# Substitutions in a nanobody against a Myxococcota SRPBCC protein

The target was an SRPBCC family protein from Myxococcota, possibly a single domain of it.

Target sequence: MARLEHRLDVDAPPEDALDLVGDFTILSDFHPQVAICDVEGDGVGATRALTLGDGSEAVERLVALHPDGYEYEHVAGQAPLTRYRGRVRVIPRGAGCTIIWSAEVHAERDEVKVVRRLLGLIETGAESAKRFLEG

Starting nanobody: QVQLVESGGGSVQAGGSLRLSCAASGYTDSIRGMAWFRQAPGKGDERVAVILTRGGAANYADSVKGRFTISQDNAKNTVYLQMNSLKPEDTALYYCASRTRLPGQIGKWNWGQGTQVTVSS

In silico complex, binder last:
């Protein structure tokens, strides 16, 4: 079981960050490596079918909603994941906020490579959200 | 359902400018963001610009950065796309889209009908 986390301070109100990075359904609006984000369902249990810029695909499910963000899990994809549970949080910090994007990961093979790729996706997404919000 | 009405399209020579408008009506309190998309002949849709209603943060496609500006007038429920230094490659059908928090519309774009922009050399 690997744990990964990216923390990023953002000079924007937490409610603005929540409207963007805290919304499970609009990942492709800000994540430059997510070309397609097709959502089915509403609320907990909804799924997002992702197509990344390299053509790879994944399906994720919304598993919990919180006032400060959400939790989601891997359902299907090309990566050899046996478990993935991600969490996005937006924590107030003065007039701004901190984005915390984390995951617990287990892969049946190549776990170091898989974790490195997943962390890269999280970092890219969070940094792009920051640029969007601070713009 | 939110209704979107675009205007301001037309023909212009390269180097010229146009300003598109998109007026929203119905359920406007549910709007969380607005975008402009374009579809050129033989190409898929491209999101040109997006703006968040709450804070006014905006993002742009690389192809239009520095030339196009999205803005909003929340009192009029209207978003604008100022298009400067237009190129023939900008020729496309431009359409406004909204994101809302309405049930059944989560994660979906609600589309206008579009307005044609033609840039001649």
């Amino acid at each position: 079981m690997a744990r990964l986390e990216h923390r990023l301070d953002v000079d924007a109100p937490p409610e603005d960050a929540l409207d963007l990075v805290g919304d499970f359904t609009i990942l492709s609006d800000f994540h430059p490596q997510v070309a397609i984000c097709d959502v089915e369902g509403d609320g907990v249990g909804a799924t997002r079918a992702l197509t990344l810029g390299d053509g790879s695909e994944a399906v994720e499910r919304l598993v919990a909603l919180h006032p400060d963000g959400y939790e989601y899990e891997h359902v299907a994809g090309q990566a050899p994941l046996t478990r993935y549970r991600g969490r996005v949080r937006v924590i107030p910090r003065g007039a701004g906020c901190t984005i915390i994007w984390s995951a617990e990961v287990h892969a049946e093979r190549d776990e170091v490579k898989v974790v490195r790729r997943l962390l890269g996706l999280i970092e890219t997404g969070a940094e792009s959200a920051k640029r969007f919000l601070e713009g | 359902q939110v209704q979107l009405v675009e205007s301001g399209g037309g023909s212009v020579q390269a180097g010229g400018s146009l300003r598109l408008s998109c007026a929203a009506s119905g359920y406007t309190d549910s709007i969380r963001g607005m975008a402009w998309f374009r579809q050129a002949p033989g190409k898929g849709d491209e999101r040109v610009a997006v703006i968040l209603t709450r804070g006014g943060a905006a993002n742009y496609a690389d192809s239009v950065k520095g030339r196009f500006t999205i803005s909003q007038d929340n009192a009029k429920n209207t978003v604008y796309l100022q298009m400067n230094s237009l190129k023939p490659e900008d020729t496309a059908l431009y359409y406004c889209a909204s994101r809302t928090r309405l049930p059944g519309q989560i994660g979906k774009w609600n589309w206008g009908q579009g307005t044609q922009v033609t840039v001649s050399s």

The site combined acidic helical residues (Asp16, Asp19, Asp29), hydrophobic helical residues (Leu20, Phe132, Leu133) and loops carrying Asp23, Thr25, Ile26 and Asp42. All structures and binding outcomes were computed, and none was tested experimentally. Numbering is sequential along each chain, not by an antibody scheme. Each mutant was made from and compared with the template, the best binder so far.

## 1. R32A and I106T

Binder Arg32 (CDR1) formed a salt bridge with target Asp23 and a hydrogen bond to the Asp19 backbone, while binder Ile106 (CDR3) rested on target Thr25. With R32A and I106T in place, the mutant was predicted to underperform the template by far. It could not be placed reliably on the target. Lost charge pairing, lost hydrophobic surface or both may have been responsible.

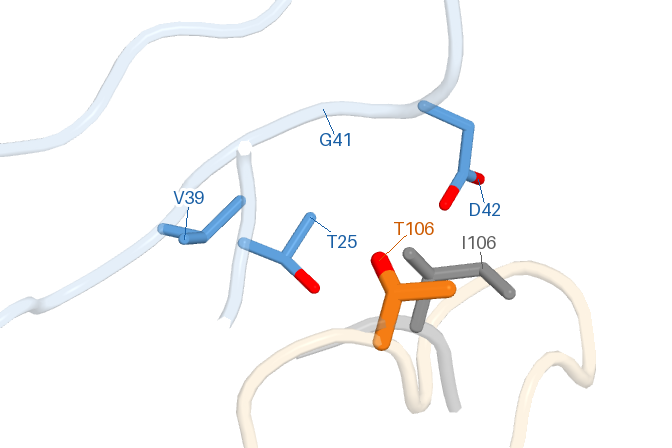
I106T near target Thr25 and Asp42, with the old side chain gray, the new one orange and target residues blue. Here and below, any dashes link polar atoms that lie close in one sampled model; a bond that most other predictions lack is treated as absent in the text.

## 2. L52M and A57R

In CDR2, Leu52 contacted target Leu20 and Phe132, and Ala57 contacted target Phe132 and Leu133. Predicted affinity following L52M and A57R was higher, and both were carried forward. The earlier contacts remained, and Met52 also reached target Asp19. Arg57 added a salt bridge to target Asp16 and a hydrogen bond to the Leu133 backbone. The longer side chains probably helped by extending the interface.

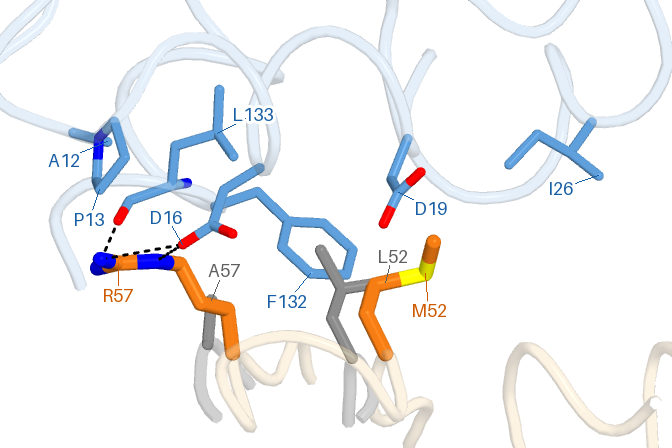
L52M and A57R with target Asp16, Asp19, Leu20, Phe132 and Leu133.

## 3. V50W and R54K

In CDR2, Val50 lay against target Phe132, while Arg54 touched target Glu15 and paired with Asp19. As long as V50W and R54K were included, the binder was expected to fall far short of the template. No dependable binding mode emerged. Tryptophan may have crowded Phe132, or lysine may have replaced arginine's broad guanidinium group poorly.

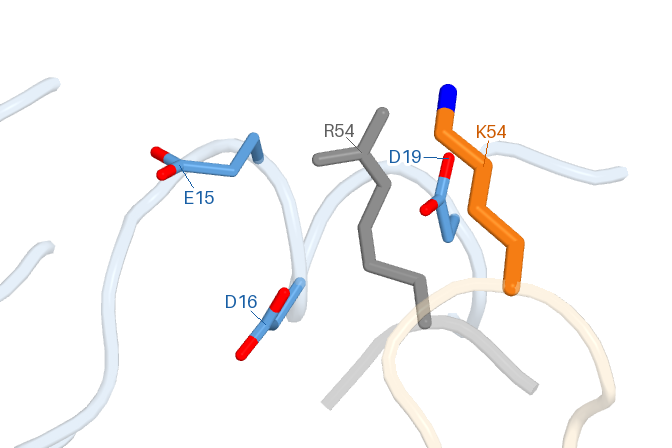
R54K beside target Glu15, Asp16 and Asp19.

## 4. A58V and N59R

In CDR2, Ala58 only grazed target Phe132, whereas Asn59 sat against it. Predicted binding after A58V and N59R was sharply reduced, and the mutant's position was uncertain. Both substitutions added bulk, which may have been hard to fit beside the aromatic ring.

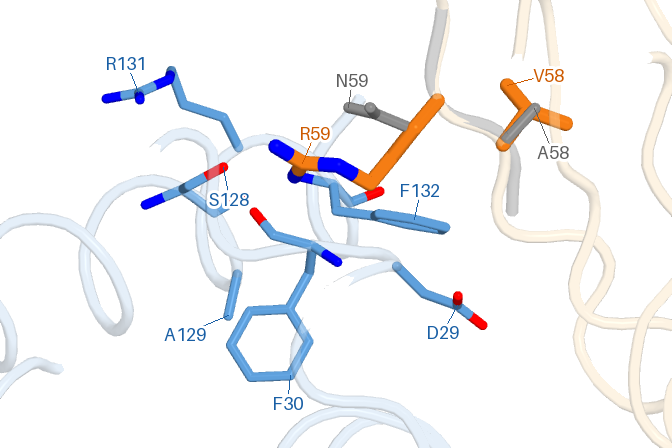
A58V and N59R, overlaid on the earlier pose, near target Asp29 and Phe132.

## 5. V50A and N59F

Binder Val50 and Asn59 both contacted target Phe132. Put simply, V50A with N59F made the modelled binder stick far less tightly. No convincing complex formed. Shrinking one neighbor of Phe132 while enlarging another may have spoiled the fit, even though the new side chains were hydrophobic.

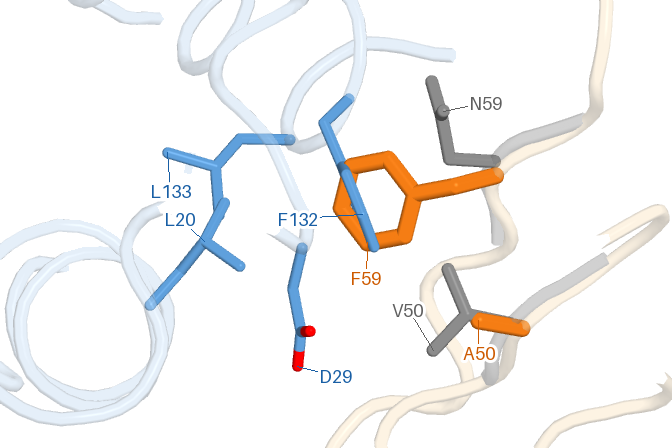
V50A and N59F, overlaid on the earlier pose, near target Leu20, Phe132 and Leu133.

## 6. R57K and N59R

Binder Arg57 linked target Asp16, Phe132 and Leu133, and binder Asn59 adjoined Phe132. With R57K and N59R in place, the mutant fell far below the template in predicted binding and had no settled orientation. N59R had now appeared in two poor mutants, casting suspicion on it without isolating its effect.

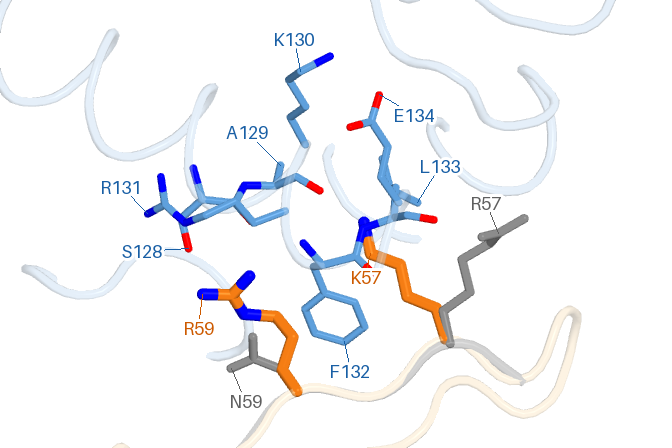
R57K and N59R, overlaid on the earlier pose, near target Phe132 and Leu133.

## 7. M52L

Binder Met52 touched target Asp19, Leu20 and Phe132. Computed affinity following M52L was much lower, with no trustworthy placement. This mutant was the starting nanobody plus A57R, so that arginine alone did not account for the earlier gain. In this arrangement it may have depended on methionine's flexibility nearby.

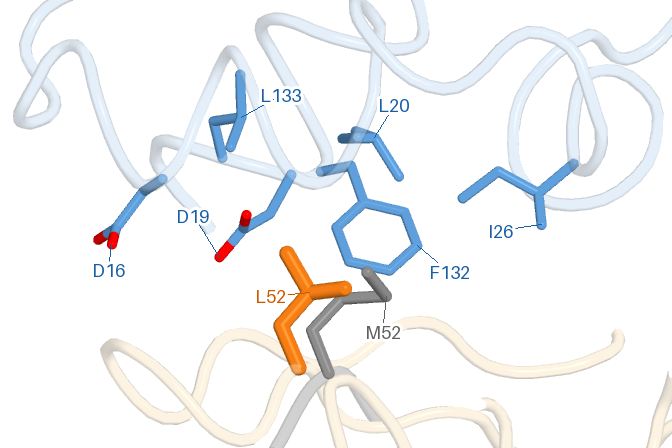
M52L among target Asp19, Leu20 and Phe132.

## 8. G55S and G107S

Gly55 (CDR2) lay at the edge of contact with target Asp16, as did Gly107 (CDR3) with target Thr25, Cys37 and Val39. As long as G55S and G107S were included, the binder was predicted to outbind the template, and both were retained. Ser55 met target Asp16, while Ser107 contacted target Thr25 and hydrogen-bonded to Asp23. Small polar side chains plausibly suited these acidic surroundings.

The binder also shifted. Its Arg99 gained a salt bridge to target Asp23, and its Asn59 and Arg101 gained hydrogen bonds to the backbones of target Asp29 and Gly22, respectively. Binder Arg32 lost its bonds to target Asp19 and Asp23, and binder Arg57 lost its salt bridge to target Asp16.

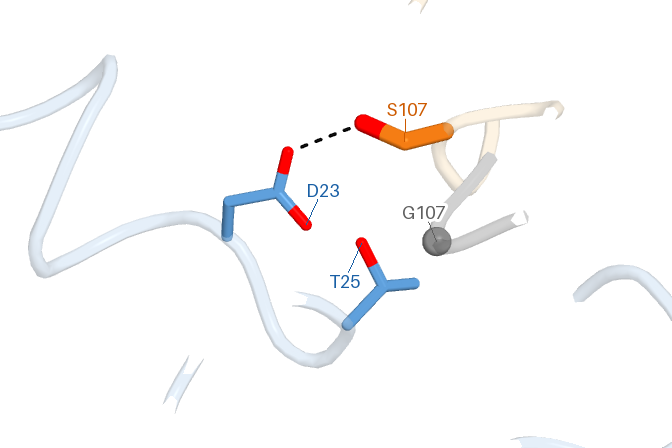
G107S beside target Asp23 and Thr25, with the old binder overlaid on the new pose.

## 9. D29S and I106P

Binder Asp29 (CDR1) had no lasting target contact, while binder Ile106 now touched target Thr25, Asp42 and Gly43. Predicted binding after D29S and I106P was greatly reduced. Ser29 likewise made no stable contact, and Pro106 met target Gly43 and Leu65, leaving Thr25 and Asp42. Binder Val50 and Asn59 both lost target Phe132, with Val50 meeting target Asp29 instead. Proline may have reshaped CDR3 and tilted the binder, although D29S could have contributed.

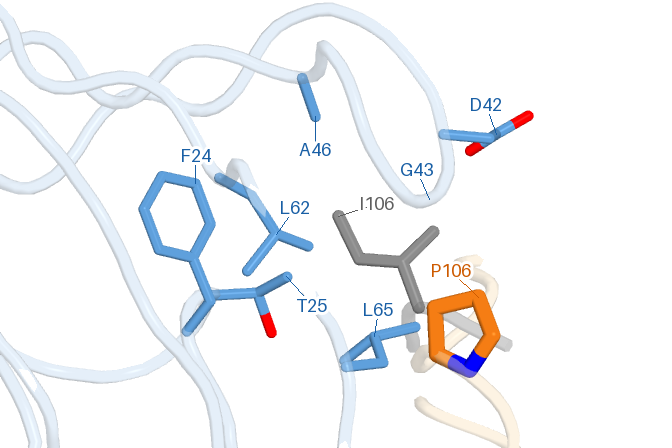
I106P near target Thr25, Asp42, Gly43 and Leu65.

## 10. R57K and R99K

Binder Arg57 touched target Phe132, and Arg99 (CDR3) paired with target Asp23 while lying against Ile26. In short, R57K with R99K made the binder hold on far less tightly in the prediction. Its placement was unresolved. Both substitutions conserved charge, suggesting that arginine's shape or hydrogen bonding mattered at one or both positions.

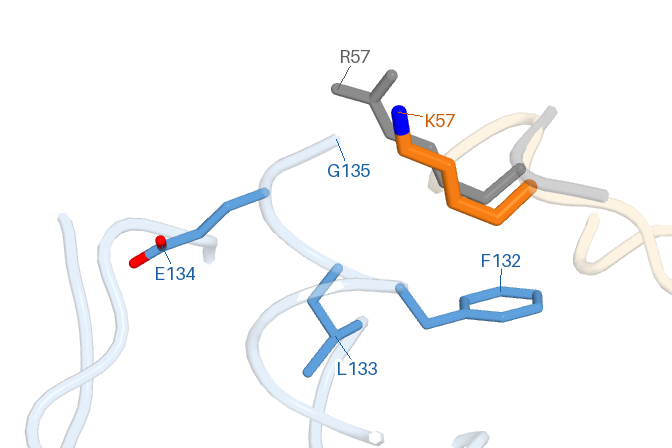
R57K near target Phe132 and Leu133.

## 11. M52L

In the serine-bearing template, binder Met52 still contacted target Asp19, Leu20 and Phe132. With M52L in place, the mutant was predicted to outperform the template by far, and it became the new template. Leu52 kept target Leu20 and Phe132 but released Asp19. The contacts alone did not explain the reversal from mutant 7, though branched leucine may have fitted the hydrophobic patch better after the shift.

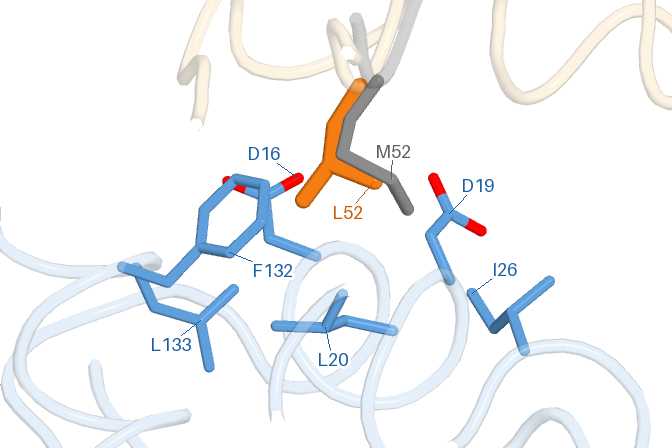
M52L with target Asp19, Leu20 and Phe132.

## 12. A58M and S107Y

Binder Ala58 skimmed target Phe132, and binder Ser107 hydrogen-bonded to target Asp23 beside Thr25. Predicted affinity following A58M and S107Y was far lower, and no reliable complex was obtained. Tyrosine retained a hydroxyl but probably held it too far out to replace serine's, and methionine may have added crowding.

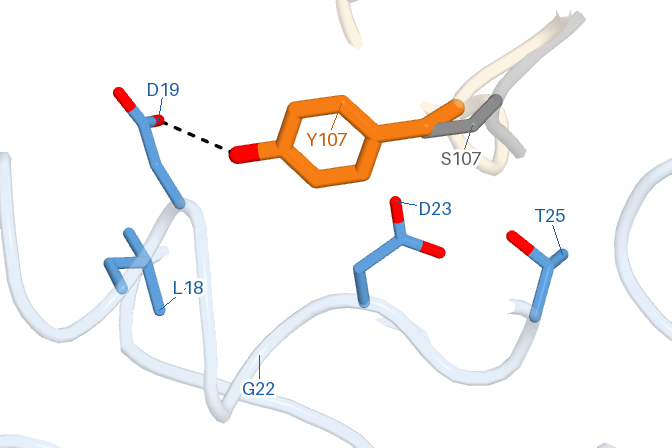
S107Y near target Asp23 and Thr25.

## 13. R54Y and I106R

Binder Arg54 formed a salt bridge with target Asp19, and binder Ile106 lay across target Thr25, Asp42 and Gly43. As long as R54Y and I106R were included, the binder was expected to trail the template badly. It found no well-defined position. Tyrosine removed a charge pair and arginine replaced a compact hydrophobic contact, either of which could explain the loss.

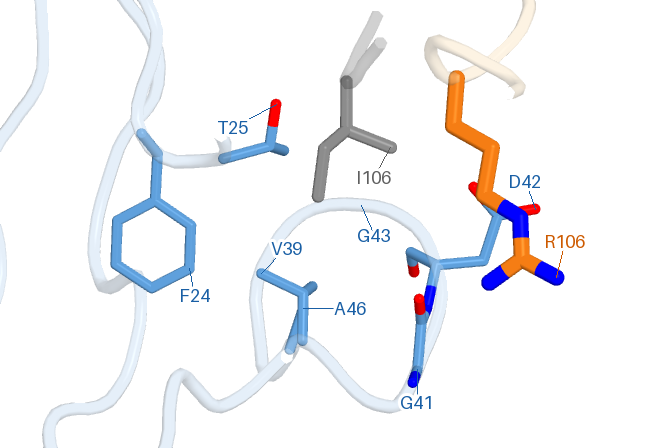
I106R, overlaid on the earlier pose, near target Thr25, Asp42 and Gly43.

## 14. S107R

Binder Ser107 engaged target Asp23 and Thr25. Computed binding after S107R was severely reduced, and the binding mode became uncertain. Although arginine could in principle pair with Asp23, this single substitution suggested too little room for it, consistent with the tyrosine mutant.

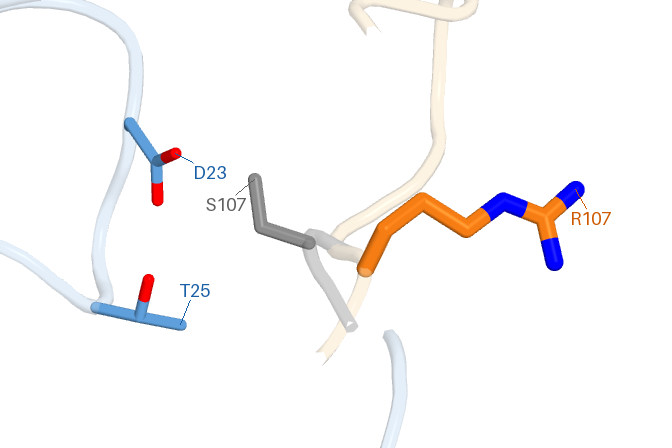
S107R beside target Asp23 and Thr25.

## 15. R57A and W109F

Binder Arg57 contacted target Phe132 and Leu133, hydrogen-bonding to the latter's backbone, and Trp109 (CDR3) touched target Ile26. Put simply, R57A with W109F made the modelled binder stick more tightly, and both were kept. Ala57 retained only target Phe132, while Phe109 reached target Thr25 as well as Ile26. The smaller ring may have seated better, and Arg57 appeared dispensable here, but their contributions were not separated.

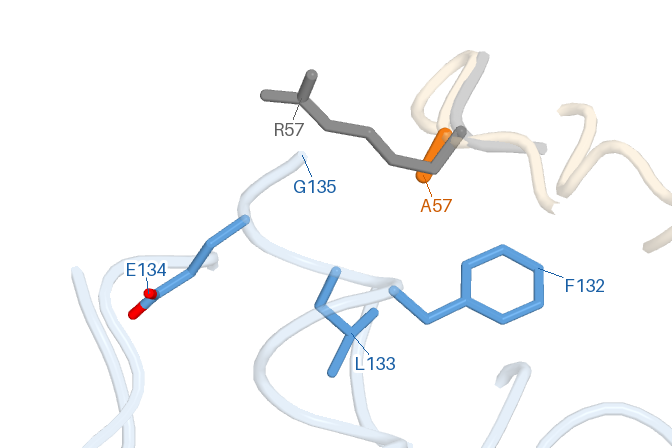
R57A near target Phe132 and Leu133.

## 16. F109L

Binder Phe109 rested on target Thr25 and Ile26. With F109L in place, the mutant was predicted to underperform the template. Leu109 made no persistent target contact, suggesting that it lacked the reach and flat surface of an aromatic ring.

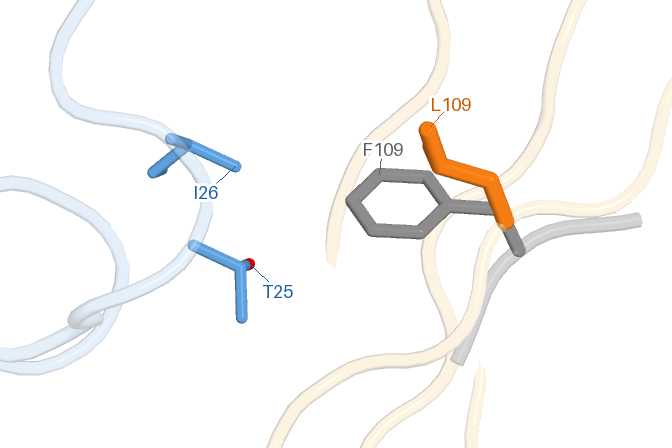
F109L beside target Thr25 and Ile26.

## What the predictions favored

The best design was mutant 15, which differed from the start by G55S, G107S and W109F. Its predicted binding was far better than the starting nanobody's, and its interface was modelled with confidence.

Final nanobody: QVQLVESGGGSVQAGGSLRLSCAASGYTDSIRGMAWFRQAPGKGDERVAVILTRSGAANYADSVKGRFTISQDNAKNTVYLQMNSLKPEDTALYYCASRTRLPGQISKFNWGQGTQVTVSS

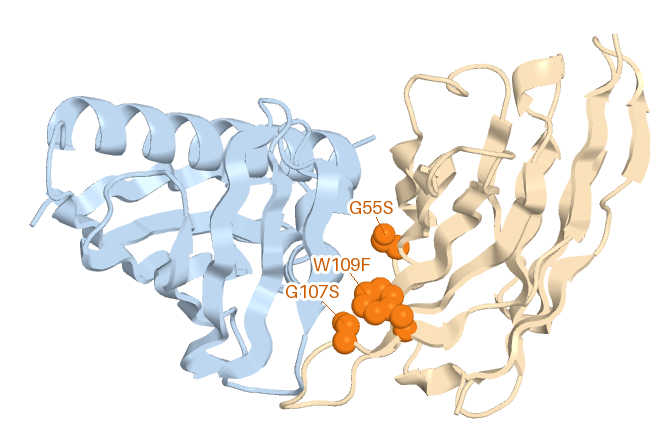
The final complex, with the target pale blue, the binder pale orange and side chains differing from the start as orange spheres.

The predictions favored positive charges facing the target's aspartates: binder Arg54 with Asp19, Arg99 and Arg101 with Asp23, framework Arg47 with Asp29, and Lys108 with Asp42. Around target Phe132, they favored modest side chains at binder Val50, Leu52, Ala57 and Asn59, with the preference at 52 depending on the rest of the binder. Along the target loops, they favored hydrophobic Ile106 and aromatic Phe109 against Thr25, with small polar Ser107 bonding to Asp23. Binder Ser55 similarly met target Asp16.

The clearest things to avoid were arginine at binder position 107 and leucine at 109, each tested alone. Added bulk at 50, 58 or 59, lysine in place of interface arginines, and replacement of Ile106 were also disfavored, but only in paired substitutions.